Q: I'd like to go through one nanobody design, edit by edit. The target is the DUF7662 domain-containing protein from Alphaproteobacteria, possibly one domain of it: MSKYDPLRRFLRRRGTKDVLLTFNEIERIIGGFLPKAAEAPGWWSNTQSPERNRIQSAAWLDAGYHAEPCKERERIRFRQNIDPK
The starting nanobody is: QVQLVESGGGLVQAGGSLRLSCAASRRTSGIYAMAWFRQAPGKEREFVAKIDLSDGFTTYGDSVKGRFTISRDNAEYLVYLQMDSLKPEDTAVYYCAARASSSNRPDALPKLYWGQGTQVTVSS

The two are predicted to dock like this:
Amino acid sequence: MSKYDPLRRFLRRRGTKDVLLTFNEIERIIGGFLPKAAEAPGWWSNTQSPERNRIQSAAWLDAGYHAEPCKERERIRFRQNIDPK
Amino acid sequence: QVQLVESGGGLVQAGGSLRLSCAASRRTSGIYAMAWFRQAPGKEREFVAKIDLSDGFTTYGDSVKGRFTISRDNAEYLVYLQMDSLKPEDTAVYYCAARASSSNRPDALPKLYWGQGTQVTVSS
Repeated sequence: MSKYDPLRRFLRRRGTKDVLLTFNEIERIIGGFLPKAAEAPGWWSNTQSPERNRIQSAAWLDAGYHAEPCKERERIRFRQNIDPK
Repeated sequence: QVQLVESGGGLVQAGGSLRLSCAASRRTSGIYAMAWFRQAPGKEREFVAKIDLSDGFTTYGDSVKGRFTISRDNAEYLVYLQMDSLKPEDTAVYYCAARASSSNRPDALPKLYWGQGTQVTVSS
């Protein structure tokens, strides 16, 4: 089980089109700190490839969401992925 | 930038107790959570405990639940890790960490700061 499984469960349970979470809220959900790499917007990428299998993005993608850093107020926006894969 | 200073590490016998301290200084107003991590030789850095400074909410890693307690001084950015019932597998360098918001950079994601680490050795 990934350290990010609690985030996957939270998003799946929430089920709304748009979920906005601060770093603090995400960290409380996962029960730890996000890594230093999470400070970079690229860490929140929604792309999975055979060469790169990011455990963090698996959590929100499996819950049906795309993540993007919010330009304001240190938050991550999770939007339901209603578009084709 | 935030400065973190750990103290209280040392050598202790199995079954014993040890209390670590971490003091944050410099630009502390943005710190909203502090935590302890540890790293044993040849292993990845492991989450130990976290305290949210806004409401005192605590979270623990599974391997230390019931044995370790994180706490803080209400008036300061000073946190403690009380370690009881210590085992040889608790031997590691213990690192203090802080997550701080950037009030002057609203498009910047919060930064993670680390202390230098303090060695804890638990002998059998």
Where does the binder sit, and how far can I trust what you tell me?

A: Numbers simply run along each chain, so they are not standard antibody numbering. On the target, the site combines helix residues such as F23, N24, E27, R28 and E39 with the G31 to P35 loop, plus P69 and the K71 to E74 stretch. On the binder, A33, A35, F37 and A97 surround the target's F33. R99 forms salt bridges with E27 and E39, D52 and D55 pair with R28, and L109 lies against F23, E39 and E74. The structures and the binding effects are both computed estimates, and no experiment has tested them.

Q: Start with K50N in CDR2 plus P106Y in CDR3. Is that variant something I'd regret ordering, binding-wise?

A: Probably; predicted binding gets far worse, so the template stays as it is. K50 has a salt bridge with the target's E27 and contacts G32 and F33, while P106 only grazes K71 to E74. The variant's modelled pose is too uncertain to read new contacts. Neutral N50 can't replace the charge pair, which may contribute, but the two swaps aren't separated.

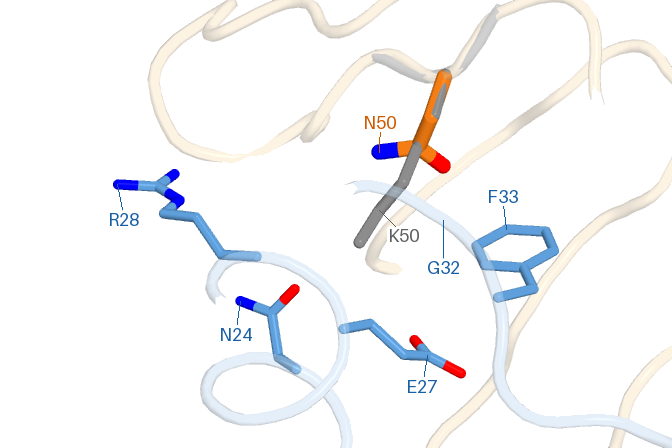
K50N laid onto the earlier design's pose, with the old side chain gray, the new one orange and target residues including E27, G32 and F33 blue. Only one of the repeated predictions is pictured each time, with dashes for its possible hydrogen bonds; the text goes by what most predictions agree on, which may be fewer bonds.

Q: How does Y32D in CDR1, with A108L in CDR3, look for binding?

A: Poor; predicted binding deteriorates badly, and the template is kept. Y32 rests against the target's N24, and A108 only brushes E74. No reliable pose shows what replaces them. D32 would put a negative charge near a helix that includes acidic E27, a possible problem, though A108L could equally be at fault.

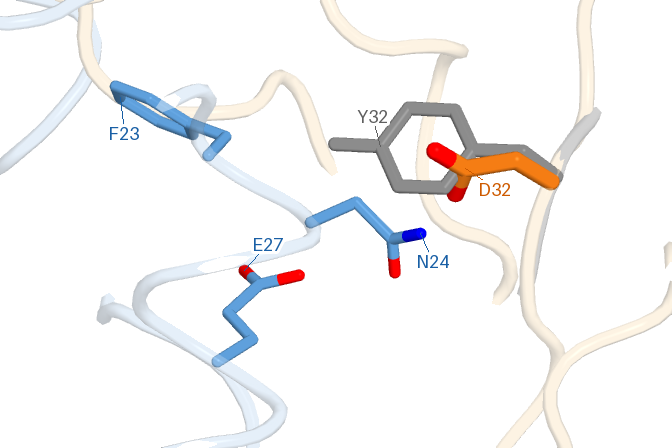
Y32D laid onto the earlier design's pose, near target residues F23, N24 and E27.

Q: Is the L109Y variant, a single CDR3 swap, predicted to bind the target more strongly?

A: Yes, it appears to bind more strongly, and Y109 joins the template. L109 touches the target's F23, E39 and E74. Y109 keeps F23 and E39, gives up E74, and adds A40, P41 and R73, probably because its larger aromatic side chain covers more surface. The gain comes even though S102 loses a backbone hydrogen bond to E74 and K111 loses its contact with E39.

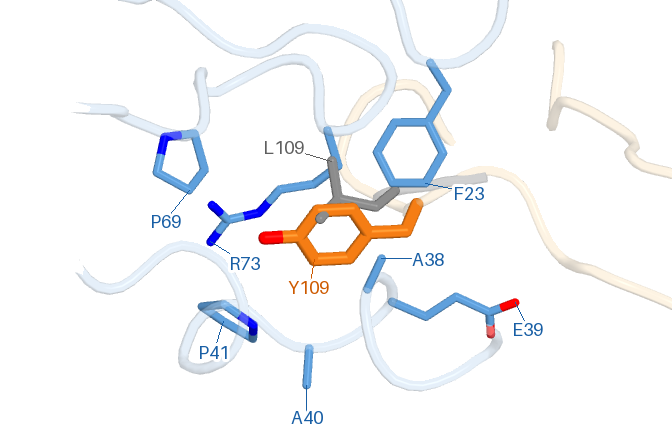
L109Y beside target residues F23, E39, A40, P41 and R73.

Q: On that template, take D52S in CDR2 with S102N and Y109L in CDR3. Would I regret ordering it?

A: Probably; binding is predicted to get worse, so all three swaps are dropped. D52 has a salt bridge with the target's R28, which neutral S52 can't form. L109 loses A40, P41 and R73 and gains P69, while N102 only skims E74. Either the lost charge or the smaller side chain could matter; the variant doesn't say which.

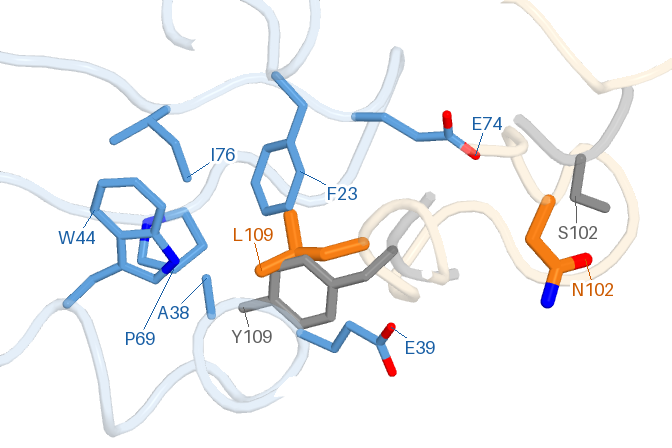
Y109L and S102N near target residues F23, E39, P69 and E74.

Q: How does Y32G, combined with Y109F, look for binding?

A: Unpromising: predicted binding worsens, and the template keeps both tyrosines. G32 has little contact with the target's N24. F109 stays on F23 and E39 but trades A40, P41 and R73 for P69, E74 and I76. K50 loses hydrogen bonds to the backbone of E27 and G32, and P106 loses a backbone-to-backbone one with R73. The pair leaves the cause open.

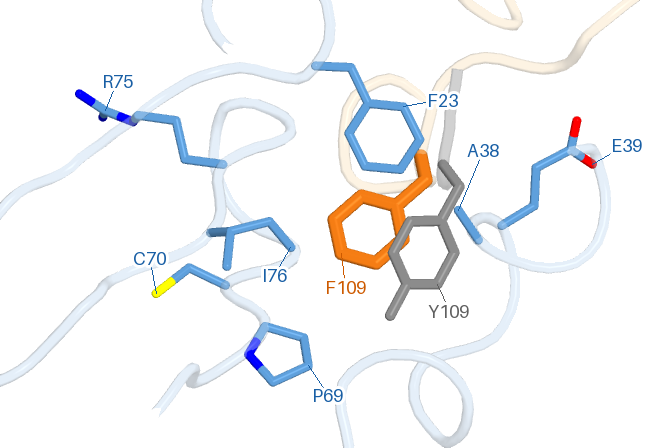
Y109F near target residues F23, E39, P69, R75 and I76.

Q: Is the variant with S54D in CDR2 and D107A in CDR3 predicted to bind more strongly?

A: No, it appears to bind more weakly, and neither swap is kept. D54 gains a salt bridge with the target's R28, where S54 has no steady contact. A107, like D107, stays only loosely near K71 and R73. The same K50 and P106 hydrogen bonds disappear as in the previous variant. One new salt bridge evidently doesn't guarantee a better prediction.

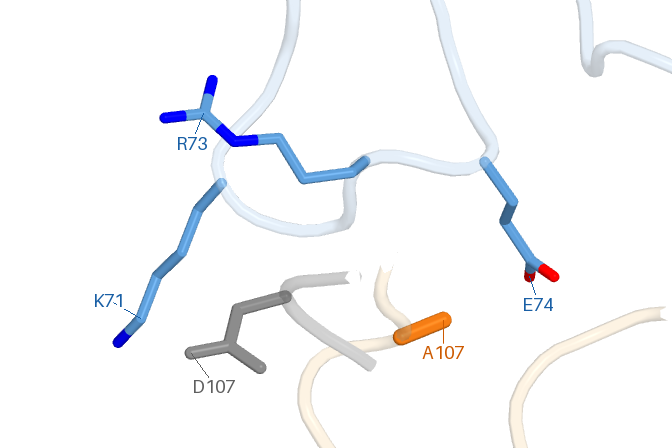
D107A near target residues K71, R73 and E74.

Q: Now two CDR3 swaps, A97N and R99Y. Something I'd regret ordering?

A: Very likely; predicted binding becomes far worse, and the template stands. A97 sits against the target's F33. R99 bonds with E27 and E39 through its charge, hydrogen-bonds to the backbone of L34, and touches F23 and F33. The new pose is too unsure to interpret, but Y99 has no positive charge to offer the two acids, a likely part of the loss.

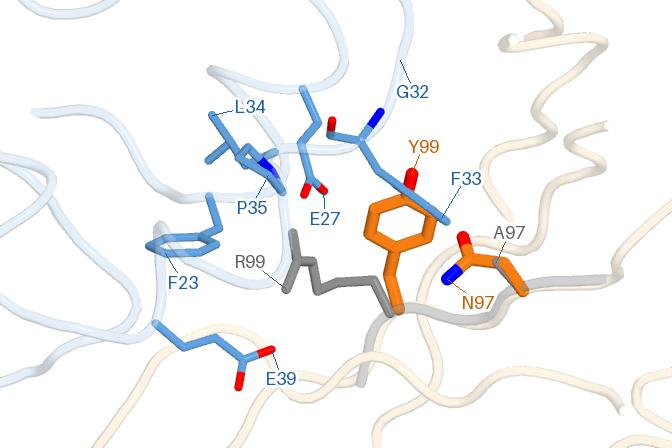
R99Y and A97N laid onto the earlier design's pose, near target residues F23, E27, F33, L34 and E39.

Q: How does N104I, alone in CDR3, look for binding?

A: Disappointing, with predicted binding worse, so N104 stays. Neither N104 nor I104 has a steady contact with the target, and the contacts don't explain the drop.

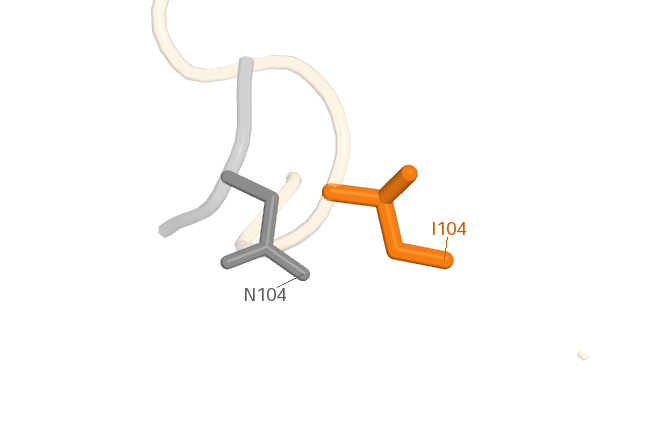
N104I, with the old binder laid onto the new pose and no target residue close enough to be drawn.

Q: Is the variant with F57W in CDR2, plus D107R and P110N in CDR3, predicted to bind more strongly?

A: No, it appears to bind far more weakly, and the template is unchanged. F57 lies over the target's R28, D107 hovers near K71 and R73, and P110 rests on F23 and E74. Their replacements have no dependable pose. R107 would bring a positive charge towards two others, so repulsion is plausible, but three swaps arrive together.

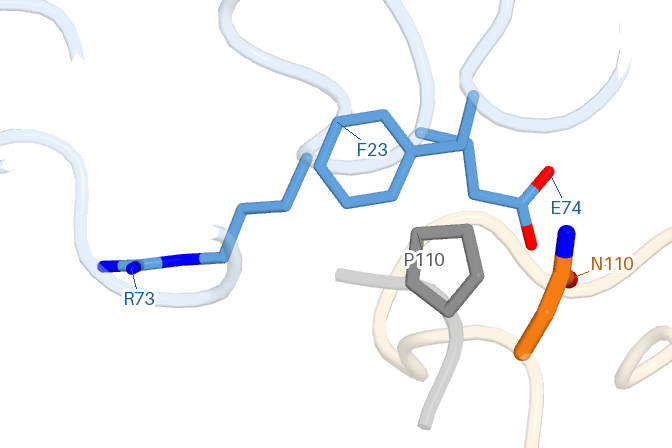
P110N near target residues F23, R73 and E74.

Q: And N104I together with D107A, binding-wise: a regret?

A: Yes, probably; binding is predicted to be worse, and both swaps are left out. I104 still touches nothing steadily, and A107 stays loosely near the target's K71 and R73. Nearby, P106 loses its backbone hydrogen bond with R73, and Y109 exchanges R73 for I76. The pair can't say which swap matters more.

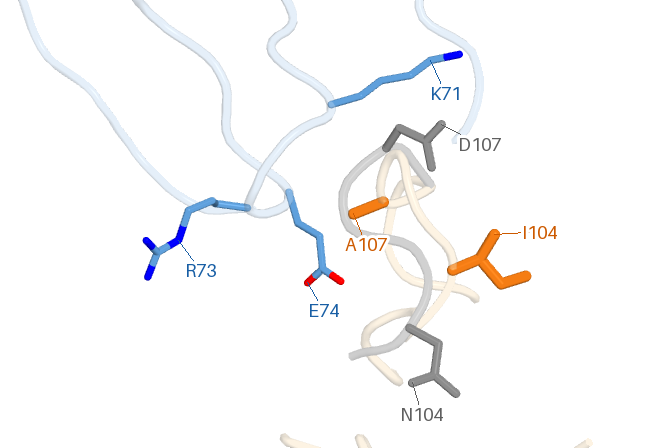
D107A and N104I near target residues K71, R73 and E74.

Q: How does D107A look by itself?

A: Poor; predicted binding declines, so D107 remains. A107 actually settles more firmly against the target's K71, but P106 loses its backbone hydrogen bond with R73. The likely cost is the negative charge, which suits a spot beside two basic residues.

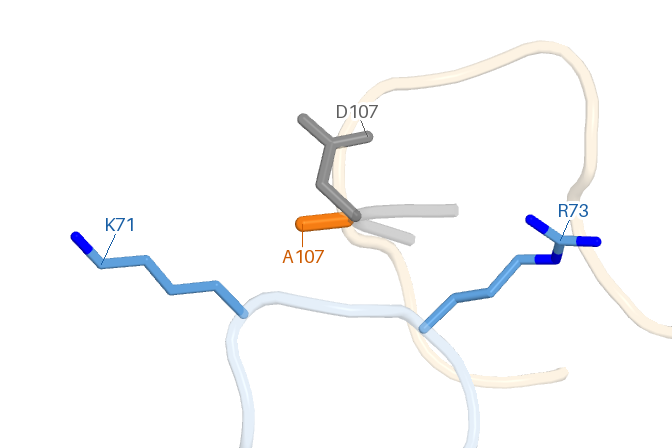
D107A near target residues K71 and R73.

Q: Is the variant with Y32G in CDR1 and S101T in CDR3 predicted to bind more strongly?

A: Yes, it appears to bind more strongly, and G32 and T101 join Y109 in the template. G32 loses most of Y32's contact with the target's N24, and T101 only grazes N24 and E74. S102, however, now hydrogen-bonds to E74 through both backbone and side chain. K50 loses its hydrogen bonds to the backbone of E27 and G32, so those aren't essential to a good prediction. Credit can't be split between the swaps.

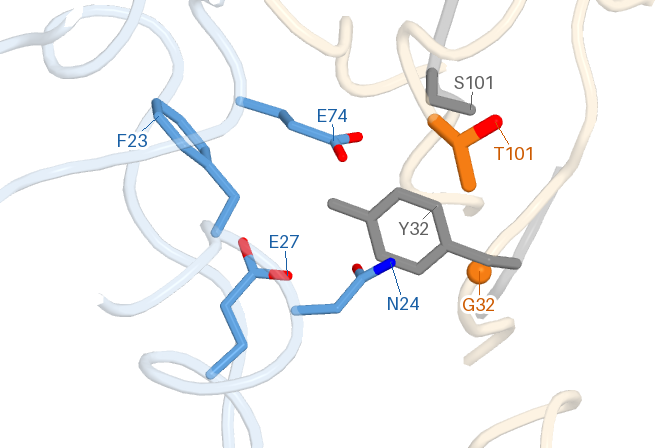
Y32G and S101T near target residues F23, N24, E27 and E74.

Q: Would I regret ordering D107A on this newer template?

A: Probably; this time predicted binding gets far worse, and D107 stays. The pose is too uncertain to show what A107 does. Losing the negative charge near the target's K71 and R73 remains a reasonable suspicion.

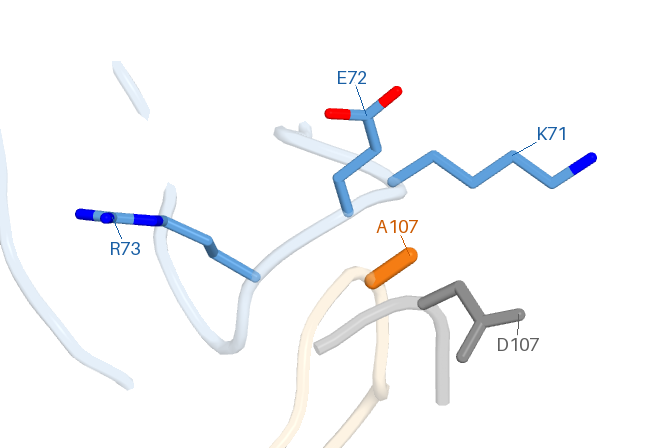
D107A near target residues K71, E72 and R73.

Q: How does Y109F, on its own, look for binding?

A: Weak: predicted binding worsens, and Y109 is retained. F109 holds the target's F23 and E39 and gains a backbone-to-backbone hydrogen bond with E39. But it leaves A40, P41 and R73 for P69, E74, R75 and I76. S102 loses both hydrogen bonds to E74, and P106 loses its own with R73. The shifted contacts probably cost more than they return.

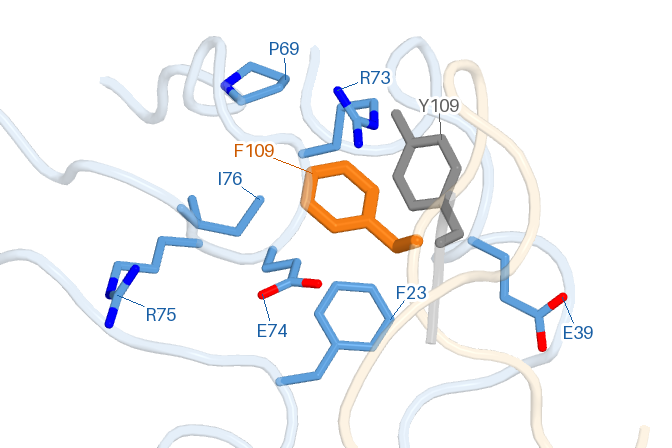
Y109F near target residues F23, E39, P69, E74 and I76.

Q: Is the variant pairing N104I with Y109F predicted to bind more strongly?

A: No, it appears to bind more weakly, and the template holds. I104 again finds no steady partner. F109 keeps the target's P41 this time but still loses A40 and R73, and the same S102 and P106 hydrogen bonds vanish.

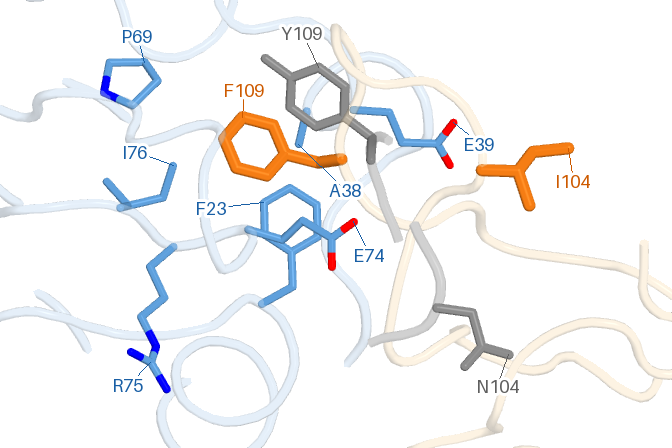
Y109F and N104I near target residues F23, E39, P69, E74 and I76.

Q: Three CDR3 swaps next: R99K, P106D and A108Y. A regret?

A: Very probably; predicted binding drops far below the template, which stays put. R99 bridges the target's E27 and E39, P106 has its backbone hydrogen bond with R73, and A108 just grazes R73. No trustworthy pose replaces these. K99 is still positive, so lost charge there can't be the explanation, and the contacts don't single out a culprit.

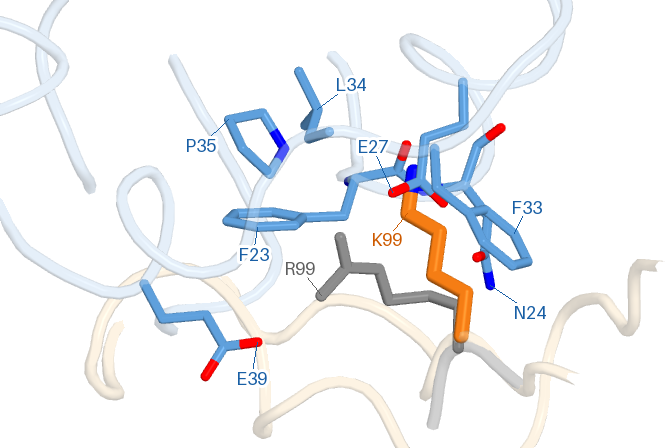
R99K laid onto the earlier design's pose, near target residues F23, E27, F33, L34 and E39.

Q: How does D52T in CDR2, with S102E and D107I in CDR3, look for binding?

A: Bad; predicted binding falls a long way, and none of the three is kept. D52 pairs with the target's R28, S102 hydrogen-bonds to E74, and D107 sits near K71 and R73. The variant has no clear pose. E102 would face E74 with a like charge, one plausible problem among three changes.

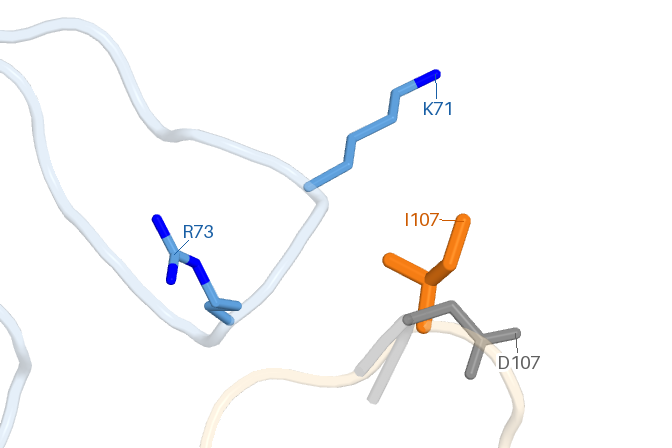
D107I near target residues K71 and R73.

Q: Is the variant with S54D in CDR2, plus S103R and Y109F in CDR3, predicted to bind more strongly?

A: Yes, it appears to bind more strongly, and all three swaps enter the template. D54 approaches the target's R28 and R103 approaches E74, both loosely but with opposite charges, which may help. F109 now keeps A40, P41 and R73 alongside F23 and E39, and adds P69. S102 loses its side-chain hydrogen bond to E74. Which swap helps most is unresolved.

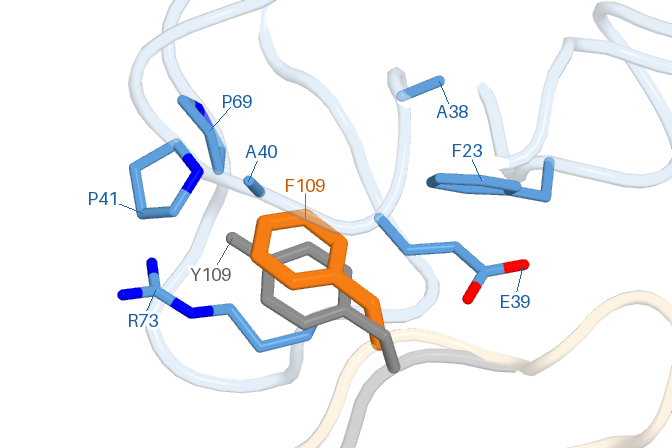
Y109F near target residues F23, E39, A40, P41, P69 and R73.

Q: So which design comes out best?

A: That last variant, predicted to bind far better than the start. It carries Y32G, S54D, S101T, S103R and, relative to the original leucine, L109F: QVQLVESGGGLVQAGGSLRLSCAASRRTSGIGAMAWFRQAPGKEREFVAKIDLDDGFTTYGDSVKGRFTISRDNAEYLVYLQMDSLKPEDTAVYYCAARATSRNRPDAFPKLYWGQGTQVTVSS

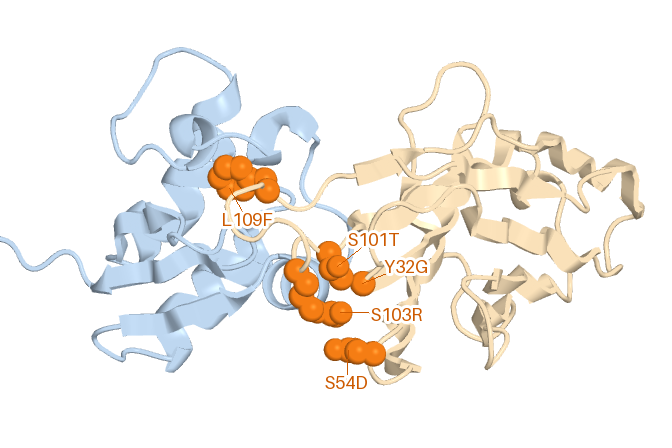
The whole final complex, target pale blue and binder pale orange, with the side chains that differ from the start as orange spheres.

Q: What does this target want from a binder?

A: The predictions favor a greasy pocket for the target's F33, built from A33, A35, F37 and A97. They favor arginine at 99, between E27 and E39: both replacements fare far worse, though always with other swaps. Acids at 52 and 55 suit R28; losing D52 coincides with worse predictions in combinations, while D55 is untested.

Position 109 favors a large aromatic side chain that reaches A40, P41 and R73 as well as F23 and E39. Tyrosine does this alone; phenylalanine does it only alongside S54D and S103R, and fares worse in the other variants. Keep D107 near K71 and R73, since alanine alone hurts on two templates. P106's backbone hydrogen bond with R73 is also worth watching, as several weaker variants lose it.

Avoid isoleucine at 104, even though the contacts don't say why. Be wary of a positive charge at 107 or a negative one at 102, though neither is tested alone. Position 32 can lose its aromatic ring in the right company. Above all, judge swaps together: S54D and Y109F each appear in both weaker and stronger variants.